Changing an antibody Fv against a bacterial nucleotidyltransferase

The target is a bacterial nucleotidyltransferase, or one domain of it: MSIDMERLAEICRRYQVRELALFGSVLRDDFSADSDVDVLVEFEPEAFVGLVHLGHLQEDLERVVGRRVDLVPKRGLKLFVRDTVLAEAEVIYAVSH

The binder starts as this Fv: VH: DVQLQESGPSLVKPSQTLSLTCSVTGDSVTRLFWSWIRKFPGNRLEYMGYVSSDGRTSYNPSLKSRISITRDTSKNQYYLDLNSVTTEDTATYYCANLVSDYWGQGTLVTVSA VL: DIVLTQSPATLSVTPGNSVSLSCRASQSVREFLHWYQQKSHESPRLLIKFASELESGIPSRFSGSGSGTDFTLSINSVETEDFGMYFCQQSYRDLITFGGGTKLEIK

Computed backbone of the complex, before any changes:
Amino acid sequence: MSIDMERLAEICRRYQVRELALFGSVLRDDFSADSDVDVLVEFEPEAFVGLVHLGHLQEDLERVVGRRVDLVPKRGLKLFVRDTVLAEAEVIYAVSH
Amino acid sequence: DVQLQESGPSLVKPSQTLSLTCSVTGDSVTRLFWSWIRKFPGNRLEYMGYVSSDGRTSYNPSLKSRISITRDTSKNQYYLDLNSVTTEDTATYYCANLVSDYWGQGTLVTVSA
Amino acid sequence: DIVLTQSPATLSVTPGNSVSLSCRASQSVREFLHWYQQKSHESPRLLIKFASELESGIPSRFSGSGSGTDFTLSINSVETEDFGMYFCQQSYRDLITFGGGTKLEIK
């Protein structure tokens, strides 16, 4: 899986993303051609984030990634799995200091 | 290639429920955001609402609780129900995905006694 | 609700001349402003996304500019196929809204 990192960064700036990370099967050997890519997102505090914002971001990310993306806000992680997901996630975009 | 097609009655009486179907081919209704939009006489467009990839919905507040958007993943269809219609609901109804610019051809629904 | 005000309501132009259509938002929508064309008996068609990005397959005589609250769609050297309705649309808030439209007609 090859990702245009320049386009990814442009999309992230547009949608006021603070951090974007891969998690789940895309980081493991059980990732297949039919697997969705799990993406964890954290937004800037001032970002207005509703279902439209998330949906449009997900569609733009799918064009960059080249396959279906399951976009999950960090605050939307179920408490039971939160620590496991955060520990294994691989950051692919972050706002620099 | 993705195609959307609206189907349903072209005439509905006041106080009844307007029910429309959007049939989607070339993509799955579980994948993106699928919307209903209508165009009134006089060319005004109104966004009505959507159903998301995980089945959540969002509706235009002006339609209050009159609107329901649902889907059937086995038929690859999604639906509009608009309750208690009046003649002011006469419009051309489109199913659409606005991000990918997918539109049905539109169907005129007239609300008349 | 974010109100989009388009002006003028009608724009008459001789083919070959250039025009600009205005869309003003009641509050900032950043770059989340899109332009659609709708010809008679057709569905709307996306022309410009995110204020200035030309959609694939749209002629380069179309261009868009602006951010925040003031946006412009420009058509350089209008062709007869360009006549019809033009709508702006914002996607910054969950309630998507459209402008009232500008009718582009032959002079």
């Amino acid at each position: 899986m090859s990702i245009d990192m320049e386009r990814l960064a442009e999309i992230c700036r547009r949608y006021q993303v603070r951090e974007l990370a891969l998690f789940g099967s895309v980081l493991r050997d059980d990732f297949s051609a039919d697997s969705d890519v799990d993406v964890l997102v954290e937004f800037e505090p001032e970002a207005f984030v509703g279902l439209v914002h998330l949906g449009h971001l997900q569609e733009d990310l799918e064009r960059v990634v080249g396959r279906r993306v399951d976009l999950v806000p960090k605050r939307g992680l179920k408490l039971f799995v939160r620590d496991t997901v955060l520990a294994e996630a691989e950051v692919i975009y972050a706002v620099s200091h | 290639d993705v195609q959307l097609q609206e189907s349903g009655p072209s005439l509905v009486k006041p106080s009844q429920t307007l029910s429309l179907t959007c049939s989607v081919t070339g993509d799955s209704v579980t994948r993106l955001f699928w919307s209903w939009i209508r165009k009134f006489p006089g060319n005004r467009l109104e966004y009505m609402g959507y159903v998301s990839s995980d089945g959540r919905t969002s509706y235009n507040p002006s339609l209050k609780s009159r609107i329901s958007i649902t889907r059937d993943t086995s038929k690859n269809q999604y639906y509009l129900d608009l309750n208690s219609v009046t003649t002011e609901d006469t419009a051309t109804y489109y199913c659409a995905n606005l991000v990918s610019d997918y539109w049905g051809q539109g169907t005129l629904v007239t609300v008349s006694a | 609700d974010i109100v989009l005000t388009q002006s003028p309501a009608t724009l008459s132009v001789t083919p070959g001349n250039s025009v600009s259509l205005s869309c003003r938002a009641s509050q900032s929508v950043r770059e989340f402003l899109h332009w659609y064309q709708q010809k008679s008996h057709e569905s709307p068609r996306l022309l410009i996304k995110f204020a200035s990005e030309l959609e694939s397959g749209i002629p380069s005589r179309f261009s868009g500019s602006g951010s925040g609250t003031d946006f412009t769609l420009s058509i350089n050297s209008v062709e007869t196929e360009d006549f019809g309705m033009y709508f702006c649309q914002q996607s910054y808030r969950d309630l998507i809204t459209f402008g009232g439209g500008t009718k582009l007609e032959i002079k």

The site is mostly helical. It includes a nonpolar patch (F48, G50, L51, V52), a helix face running from G55 and H56 to the acidic E59 and E62, and a neighbouring stretch around R14 and Y15.

Binder residues are marked HC (heavy chain) or LC (light chain), and unmarked residues are the target's. Numbering is sequential along each chain and follows no antibody scheme. All structures and outcomes here are computed, not measured.

1. HC L32, in CDR-H1, rests against E59. In what direction, if any, would HC L32F move binding? Prediction: Neither way; it stays about level. The ring only grazes E59 and E62, and LC D94 loses its hydrogen bond to the L51 backbone. Extra bulk apparently finds little to grip on this acidic surface. The starting design remains the current lead.

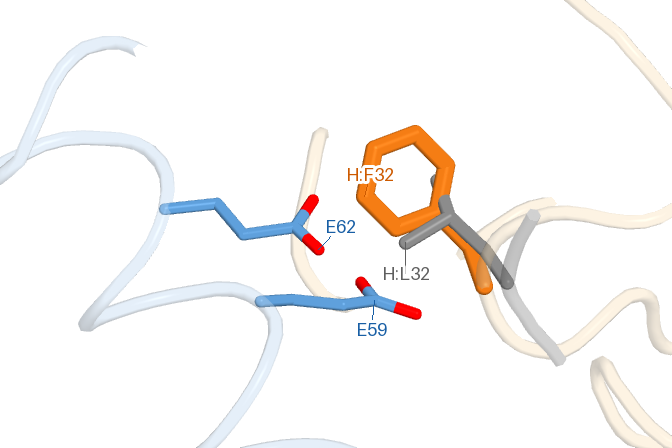
HC L32F beside E59 and E62, with the old side chain gray, the new one orange and target residues blue. Here and below, any dashes link polar atoms that lie close in one sampled model; a bond that most other predictions lack is treated as absent in the text.

2. HC L32I alters the same contact with E59, while LC R30G removes an arginine that touches Q16 and hydrogen-bonds to the R14 backbone. Does the pair affect binding? Prediction: It doesn't appear to. The isoleucine brushes Q58 and the glycine makes no lasting contact. New contacts may compensate: HC D27 pairs with R68, and LC F32 and LC S91 meet H56. Neither change is kept.

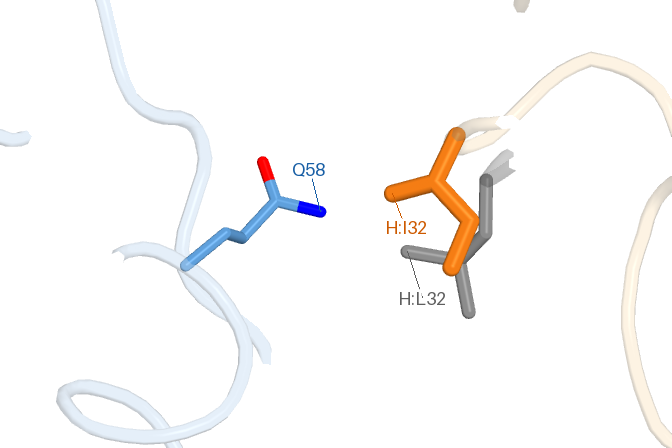
HC L32I near Q58, with the old binder laid onto the new pose.

3. HC R31 pairs with E62 and touches R68, LC F50 lies against R14 and Y15, and LC I96 meets V52. Do HC R31Y, LC F50G and LC I96Y make a better binder? Prediction: No, a far worse one. No reliable bound arrangement emerges, so contacts cannot show whether the lost charge, the lost ring or the added bulk is responsible.

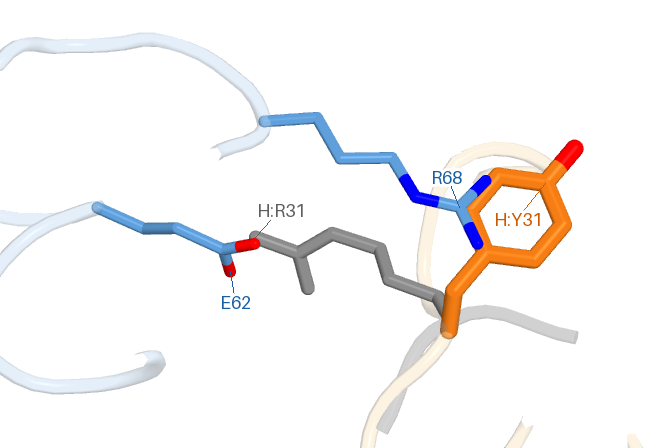
HC R31Y near E62 and R68, with the mutant laid onto the earlier design's pose.

4. In CDR-H3, HC V99 sits against H56 and E59, while HC S100 skims E59 and R63. Do HC V99I and HC S100R undermine what the current lead does well? Prediction: No, they build on it. The isoleucine extends its packing to G55, and the arginine lies along E59 and forms salt bridges with E59 and E62. Fuller packing and complementary charge probably suit this helix, though their shares are not separated. This mutant becomes the current lead.

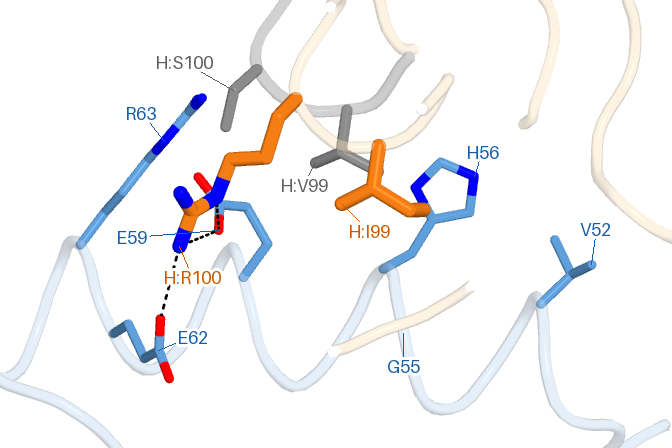
HC V99I and HC S100R with V52, G55, H56, E59, E62 and R63.

5. HC R31T, HC I99M and LC F50L replace, respectively, a partner of E62 and R68, a residue covering G55, H56 and E59, and a ring against R14, Y15 and H56. Would skipping this mutant mean missing a better binder? Prediction: No, binding declines sharply. The threonine loses the E62 bridge, the leucine keeps only R14, and neither the methionine nor HC R100 packs against E59. These losses may add up, despite a new bridge from LC K49 to D60.

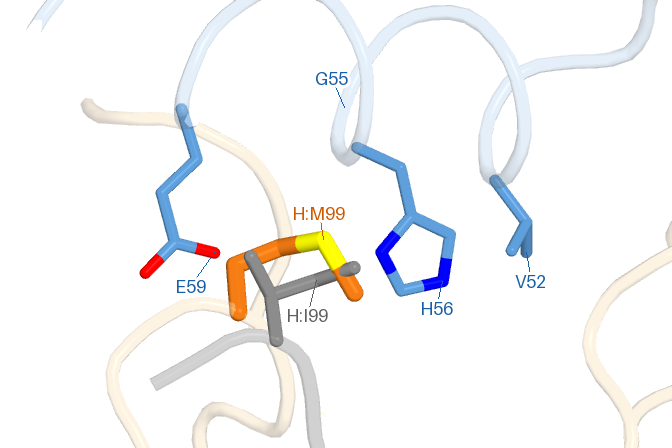
HC I99M with V52, G55, H56 and E59.

6. LC R30 contacts Q16 and the R14 backbone, LC F32 leans on R14 and Y15, and LC E53 forms a salt bridge with R14. What is the expected effect of LC R30Y, LC F32Y and LC E53R? Prediction: Greatly diminished binding. The mutant cannot be placed on the target with confidence. Turning R14's acidic partner into a positive one could cause repulsion, but the tyrosines may also contribute.

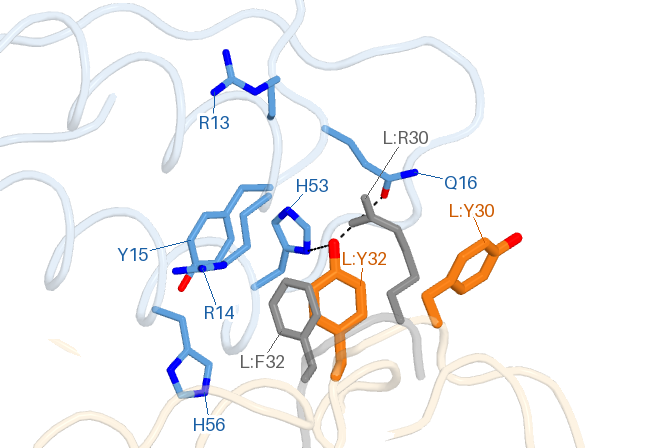
LC F32Y and LC R30Y with R13, R14, Y15, Q16, H53 and H56.

7. HC I99 covers G55, H56 and E59, and HC R100 pairs with E59 and E62. Which way, if any, would HC I99G and HC R100S move binding? Prediction: Steeply downward. There is no dependable complex to inspect. The likely cause is that CDR-H3 gives up packing and charge together, and glycine may also loosen the loop.

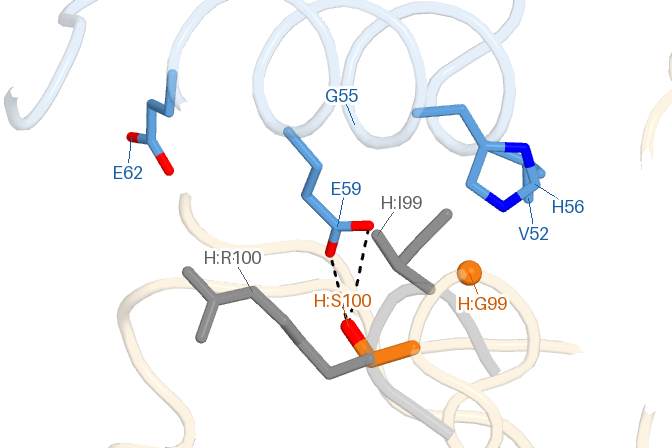
HC I99G and HC R100S with V52, G55, H56, E59 and E62.

8. HC R100H replaces only the arginine bridging E59 and E62. Does it affect binding? Prediction: It seems to; binding weakens. Histidine offers a hydrogen bond to E59 but neither salt bridge, and LC S91 loses its hold on H56. Since histidine is shorter and mostly neutral, this suggests that the glutamates favor reach and positive charge.

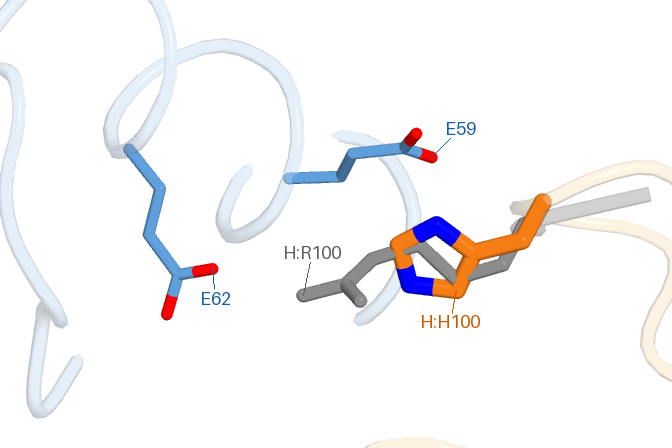
HC R100H beside E59 and E62.

9. LC D94, in CDR-L3, touches G50 and hydrogen-bonds to the backbone of L51 and V52. Does LC D94M make a better binder? Prediction: No, a much worse one. Methionine makes only glancing contact with V52. The aspartate probably caps exposed backbone NH groups where the helix begins, a job that a nonpolar side chain does poorly.

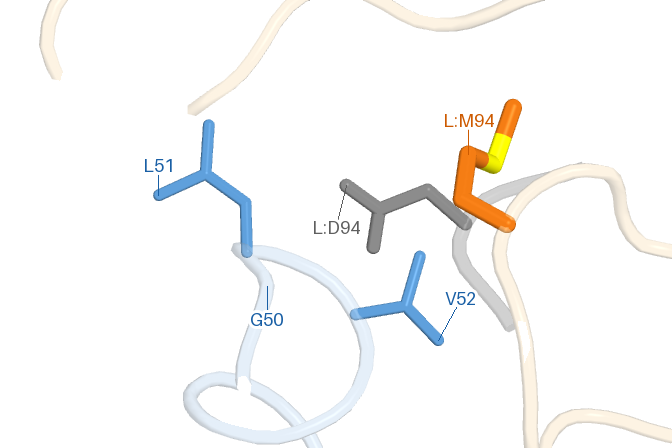
LC D94M beside G50, L51 and V52.

10. LC I96, also in CDR-L3, presses against V52. Does LC I96L undermine the current lead? Prediction: Yes, it binds less well. Leucine still meets V52, so the contacts do not explain the decline. Isoleucine's branching nearer the backbone may simply fit better.

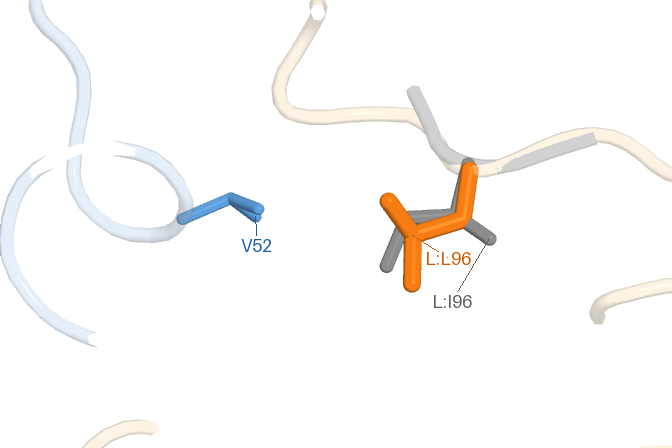
LC I96L beside V52.

11. LC F32S replaces a ring against R14 and Y15, and LC S91H replaces a serine hydrogen-bonded to H56. Would leaving this pair out mean missing a better binder? Prediction: No, binding declines. The histidine packs against V52 and H56, but the new serine has no stable partner, and LC R30 and LC E31 lose their bonds to R14. A looser CDR-L1 may outweigh the salt bridges gained elsewhere with D60 and R63.

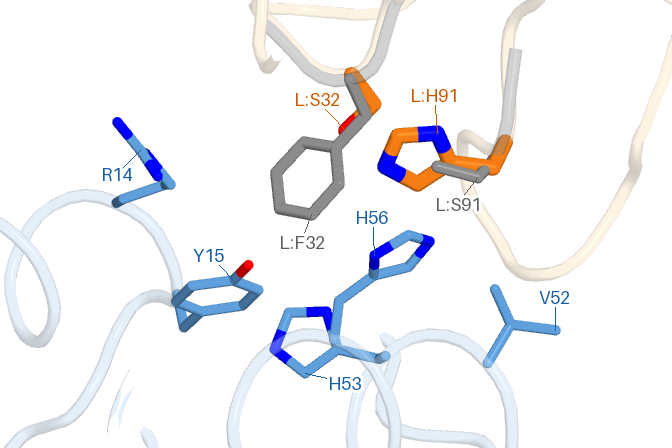
LC S91H and LC F32S with R14, Y15, V52, H53 and H56.

12. LC D94Y puts a ring in place of the aspartate that holds the L51 and V52 backbone. What effect on binding is expected? Prediction: Diminished binding. Tyrosine settles on nothing in the target. As with methionine, the backbone hydrogen bonds vanish, which points to a need for a compact acceptor here.

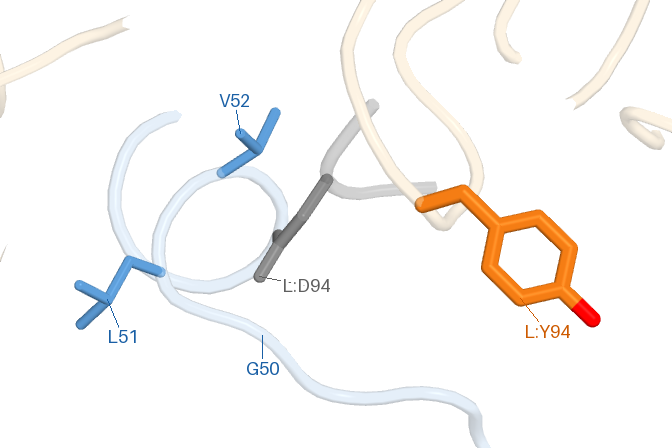
LC D94Y beside G50, L51 and V52.

13. HC R56, in CDR-H2, lies against L51. In what direction, if any, would HC R56V move binding? Prediction: Upward. Valine touches the same residue, so the contacts alone give no explanation. Plausibly, a small nonpolar group covers L51 without the cost of restraining a long, charged chain. This mutant becomes the current lead.

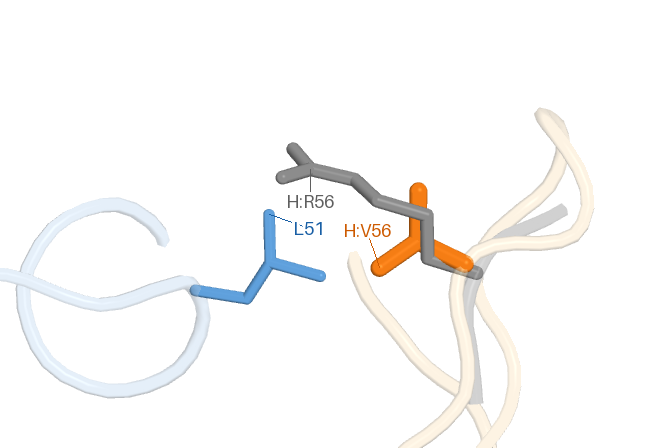
HC R56V beside L51.

14. LC F32 and LC F50 both contact R14, Y15 and H56. Do LC F32H and LC F50I affect binding? Prediction: They don't appear to. The histidine stays against R14 and Y15 and hydrogen-bonds to the R14 backbone, which LC R30 stops doing. The isoleucine retains only R14. Gains and losses may cancel, or the lost packing may matter little. The pair is not kept.

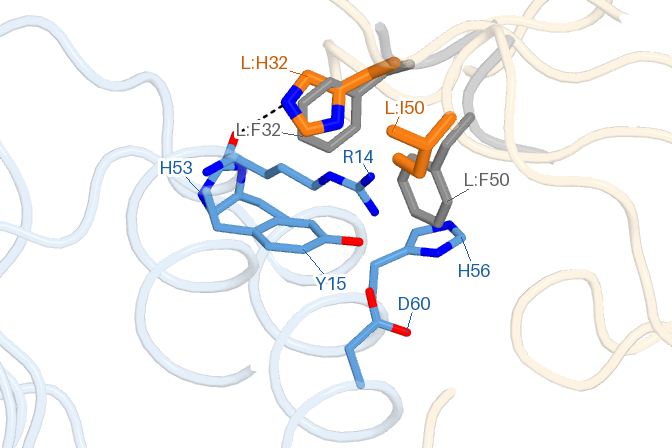
LC F32H and LC F50I with R14, Y15, H53, H56 and D60.

15. HC R31 bridges to E62, LC F50 spans R14, Y15 and H56, and LC Y92 just reaches F48. Do HC R31P, LC F50L and LC Y92W make a better binder? Prediction: No, a worse one. The tryptophan gains packing and a backbone hydrogen bond with H53, but the proline disengages and the leucine holds only R14. Lost contacts, or proline's constraint on CDR-H1, could be responsible.

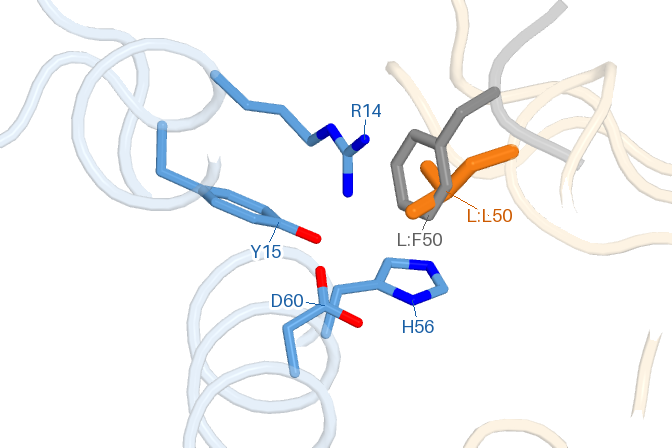
LC F50L with R14, Y15, H56 and D60.

16. HC R31 pairs with E62 while lying near the like-charged R68, HC F33 touches V52, and LC F32 meets R14, Y15 and H56. Do HC R31Q, HC F33I and LC F32H undermine the current lead? Prediction: No, they improve on it. The glutamine only brushes Q58, the isoleucine packs against L51, and the histidine touches Y15 and hydrogen-bonds to the R14 backbone. Less repulsion, better cover of L51 and the new bond could each help, but none is tested alone. This mutant becomes the current lead.

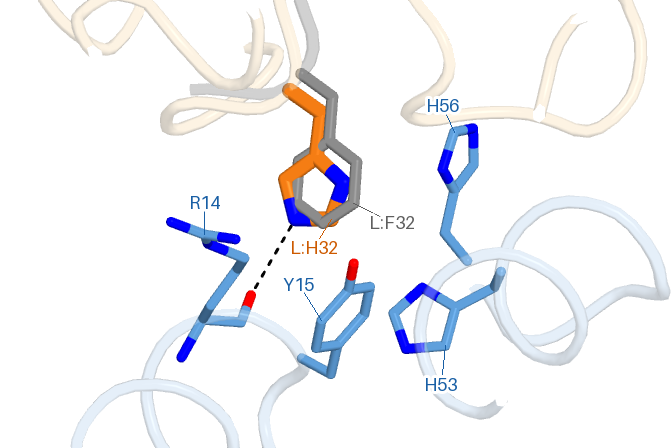
LC F32H with R14, Y15, H53 and H56.

17. LC H32 holds the R14 backbone and Y15, LC F50 covers R14, Y15 and H56, and LC I96 meets V52. Would passing over LC H32L, LC F50D and LC I96W mean missing a better binder? Prediction: No, binding falls a long way. The leucine packs but loses the backbone bond. The new aspartate bonds to R14 and Y15 yet sits near the acidic D60. The tryptophan reaches H56, while LC D94 loses G50 and its bond to L51. Repulsion and a crowded CDR-L3 are both plausible causes.

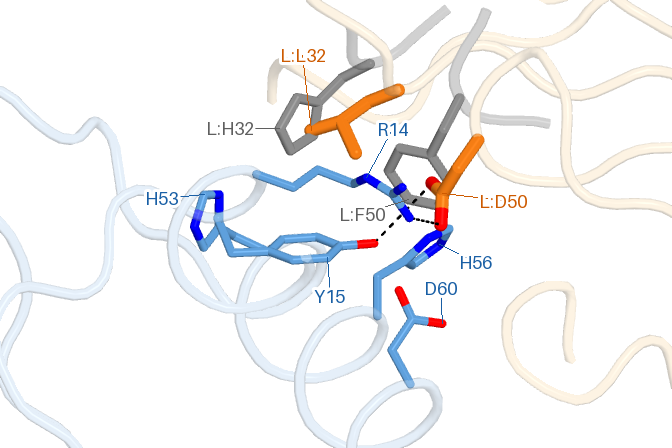
LC F50D and LC H32L with R14, Y15, H53, H56 and D60.

18. HC T30 grazes R68, LC S91 lightly touches V52 and H56, and LC I96 rests on V52. What is the expected effect of HC T30N, LC S91R and LC I96E? Prediction: Much weaker binding. The asparagine finds no steady partner. The arginine and glutamate both hydrogen-bond to H56, but LC F50 leaves H56 and LC D94 again loses G50 and its L51 bond. Burying charges beside V52 probably costs more than the new bonds return.

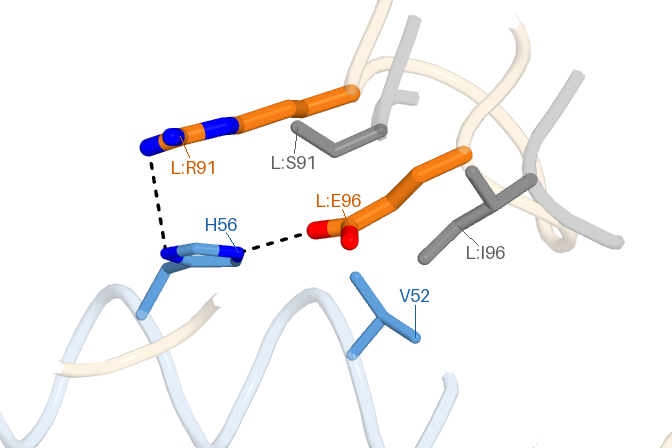
LC I96E and LC S91R beside V52 and H56.

The best design overall is mutant 16, which carries HC R31Q, HC F33I, HC R56V, HC V99I, HC S100R and LC F32H and is predicted to bind far better than the start. Its sequence is: VH: DVQLQESGPSLVKPSQTLSLTCSVTGDSVTQLIWSWIRKFPGNRLEYMGYVSSDGVTSYNPSLKSRISITRDTSKNQYYLDLNSVTTEDTATYYCANLIRDYWGQGTLVTVSA VL: DIVLTQSPATLSVTPGNSVSLSCRASQSVREHLHWYQQKSHESPRLLIKFASELESGIPSRFSGSGSGTDFTLSINSVETEDFGMYFCQQSYRDLITFGGGTKLEIK

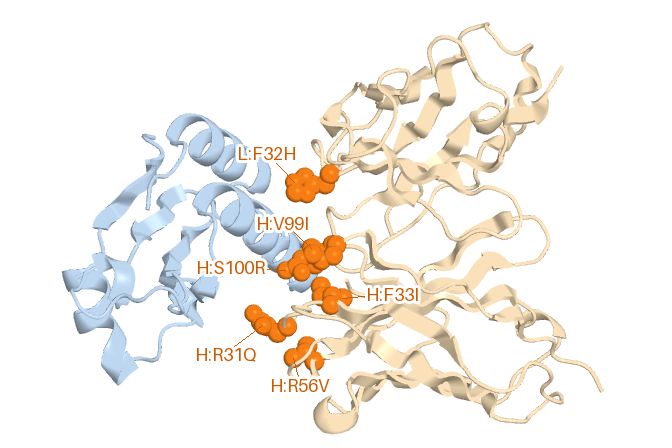
The final complex, with the target pale blue, the binder pale orange and side chains that differ from the start as orange spheres.

Along the acidic helix, the predictions favor a branched nonpolar residue over G55 and H56 (HC I99) next to a long, positive one that reaches E59 and E62 (HC R100). Around L51 and V52 they favor compact nonpolar side chains, namely HC V56, LC I96 and, less certainly, HC I33, alongside the unvaried HC Y50. The backbone of that same patch is best served by the short acceptor LC D94.

Near R14 and Y15, the favored design uses LC H32 for a backbone hydrogen bond, LC F50 for packing and LC E53 for salt bridges with R7 and R14, although none of these positions is varied alone. The predictions argue against stripping the CDR-H3 side chains, replacing LC D94 with something bulky, or exchanging LC I96 even for leucine. Mutants with several changes also caution against rings or charges at LC 96 and a positive charge at LC 53.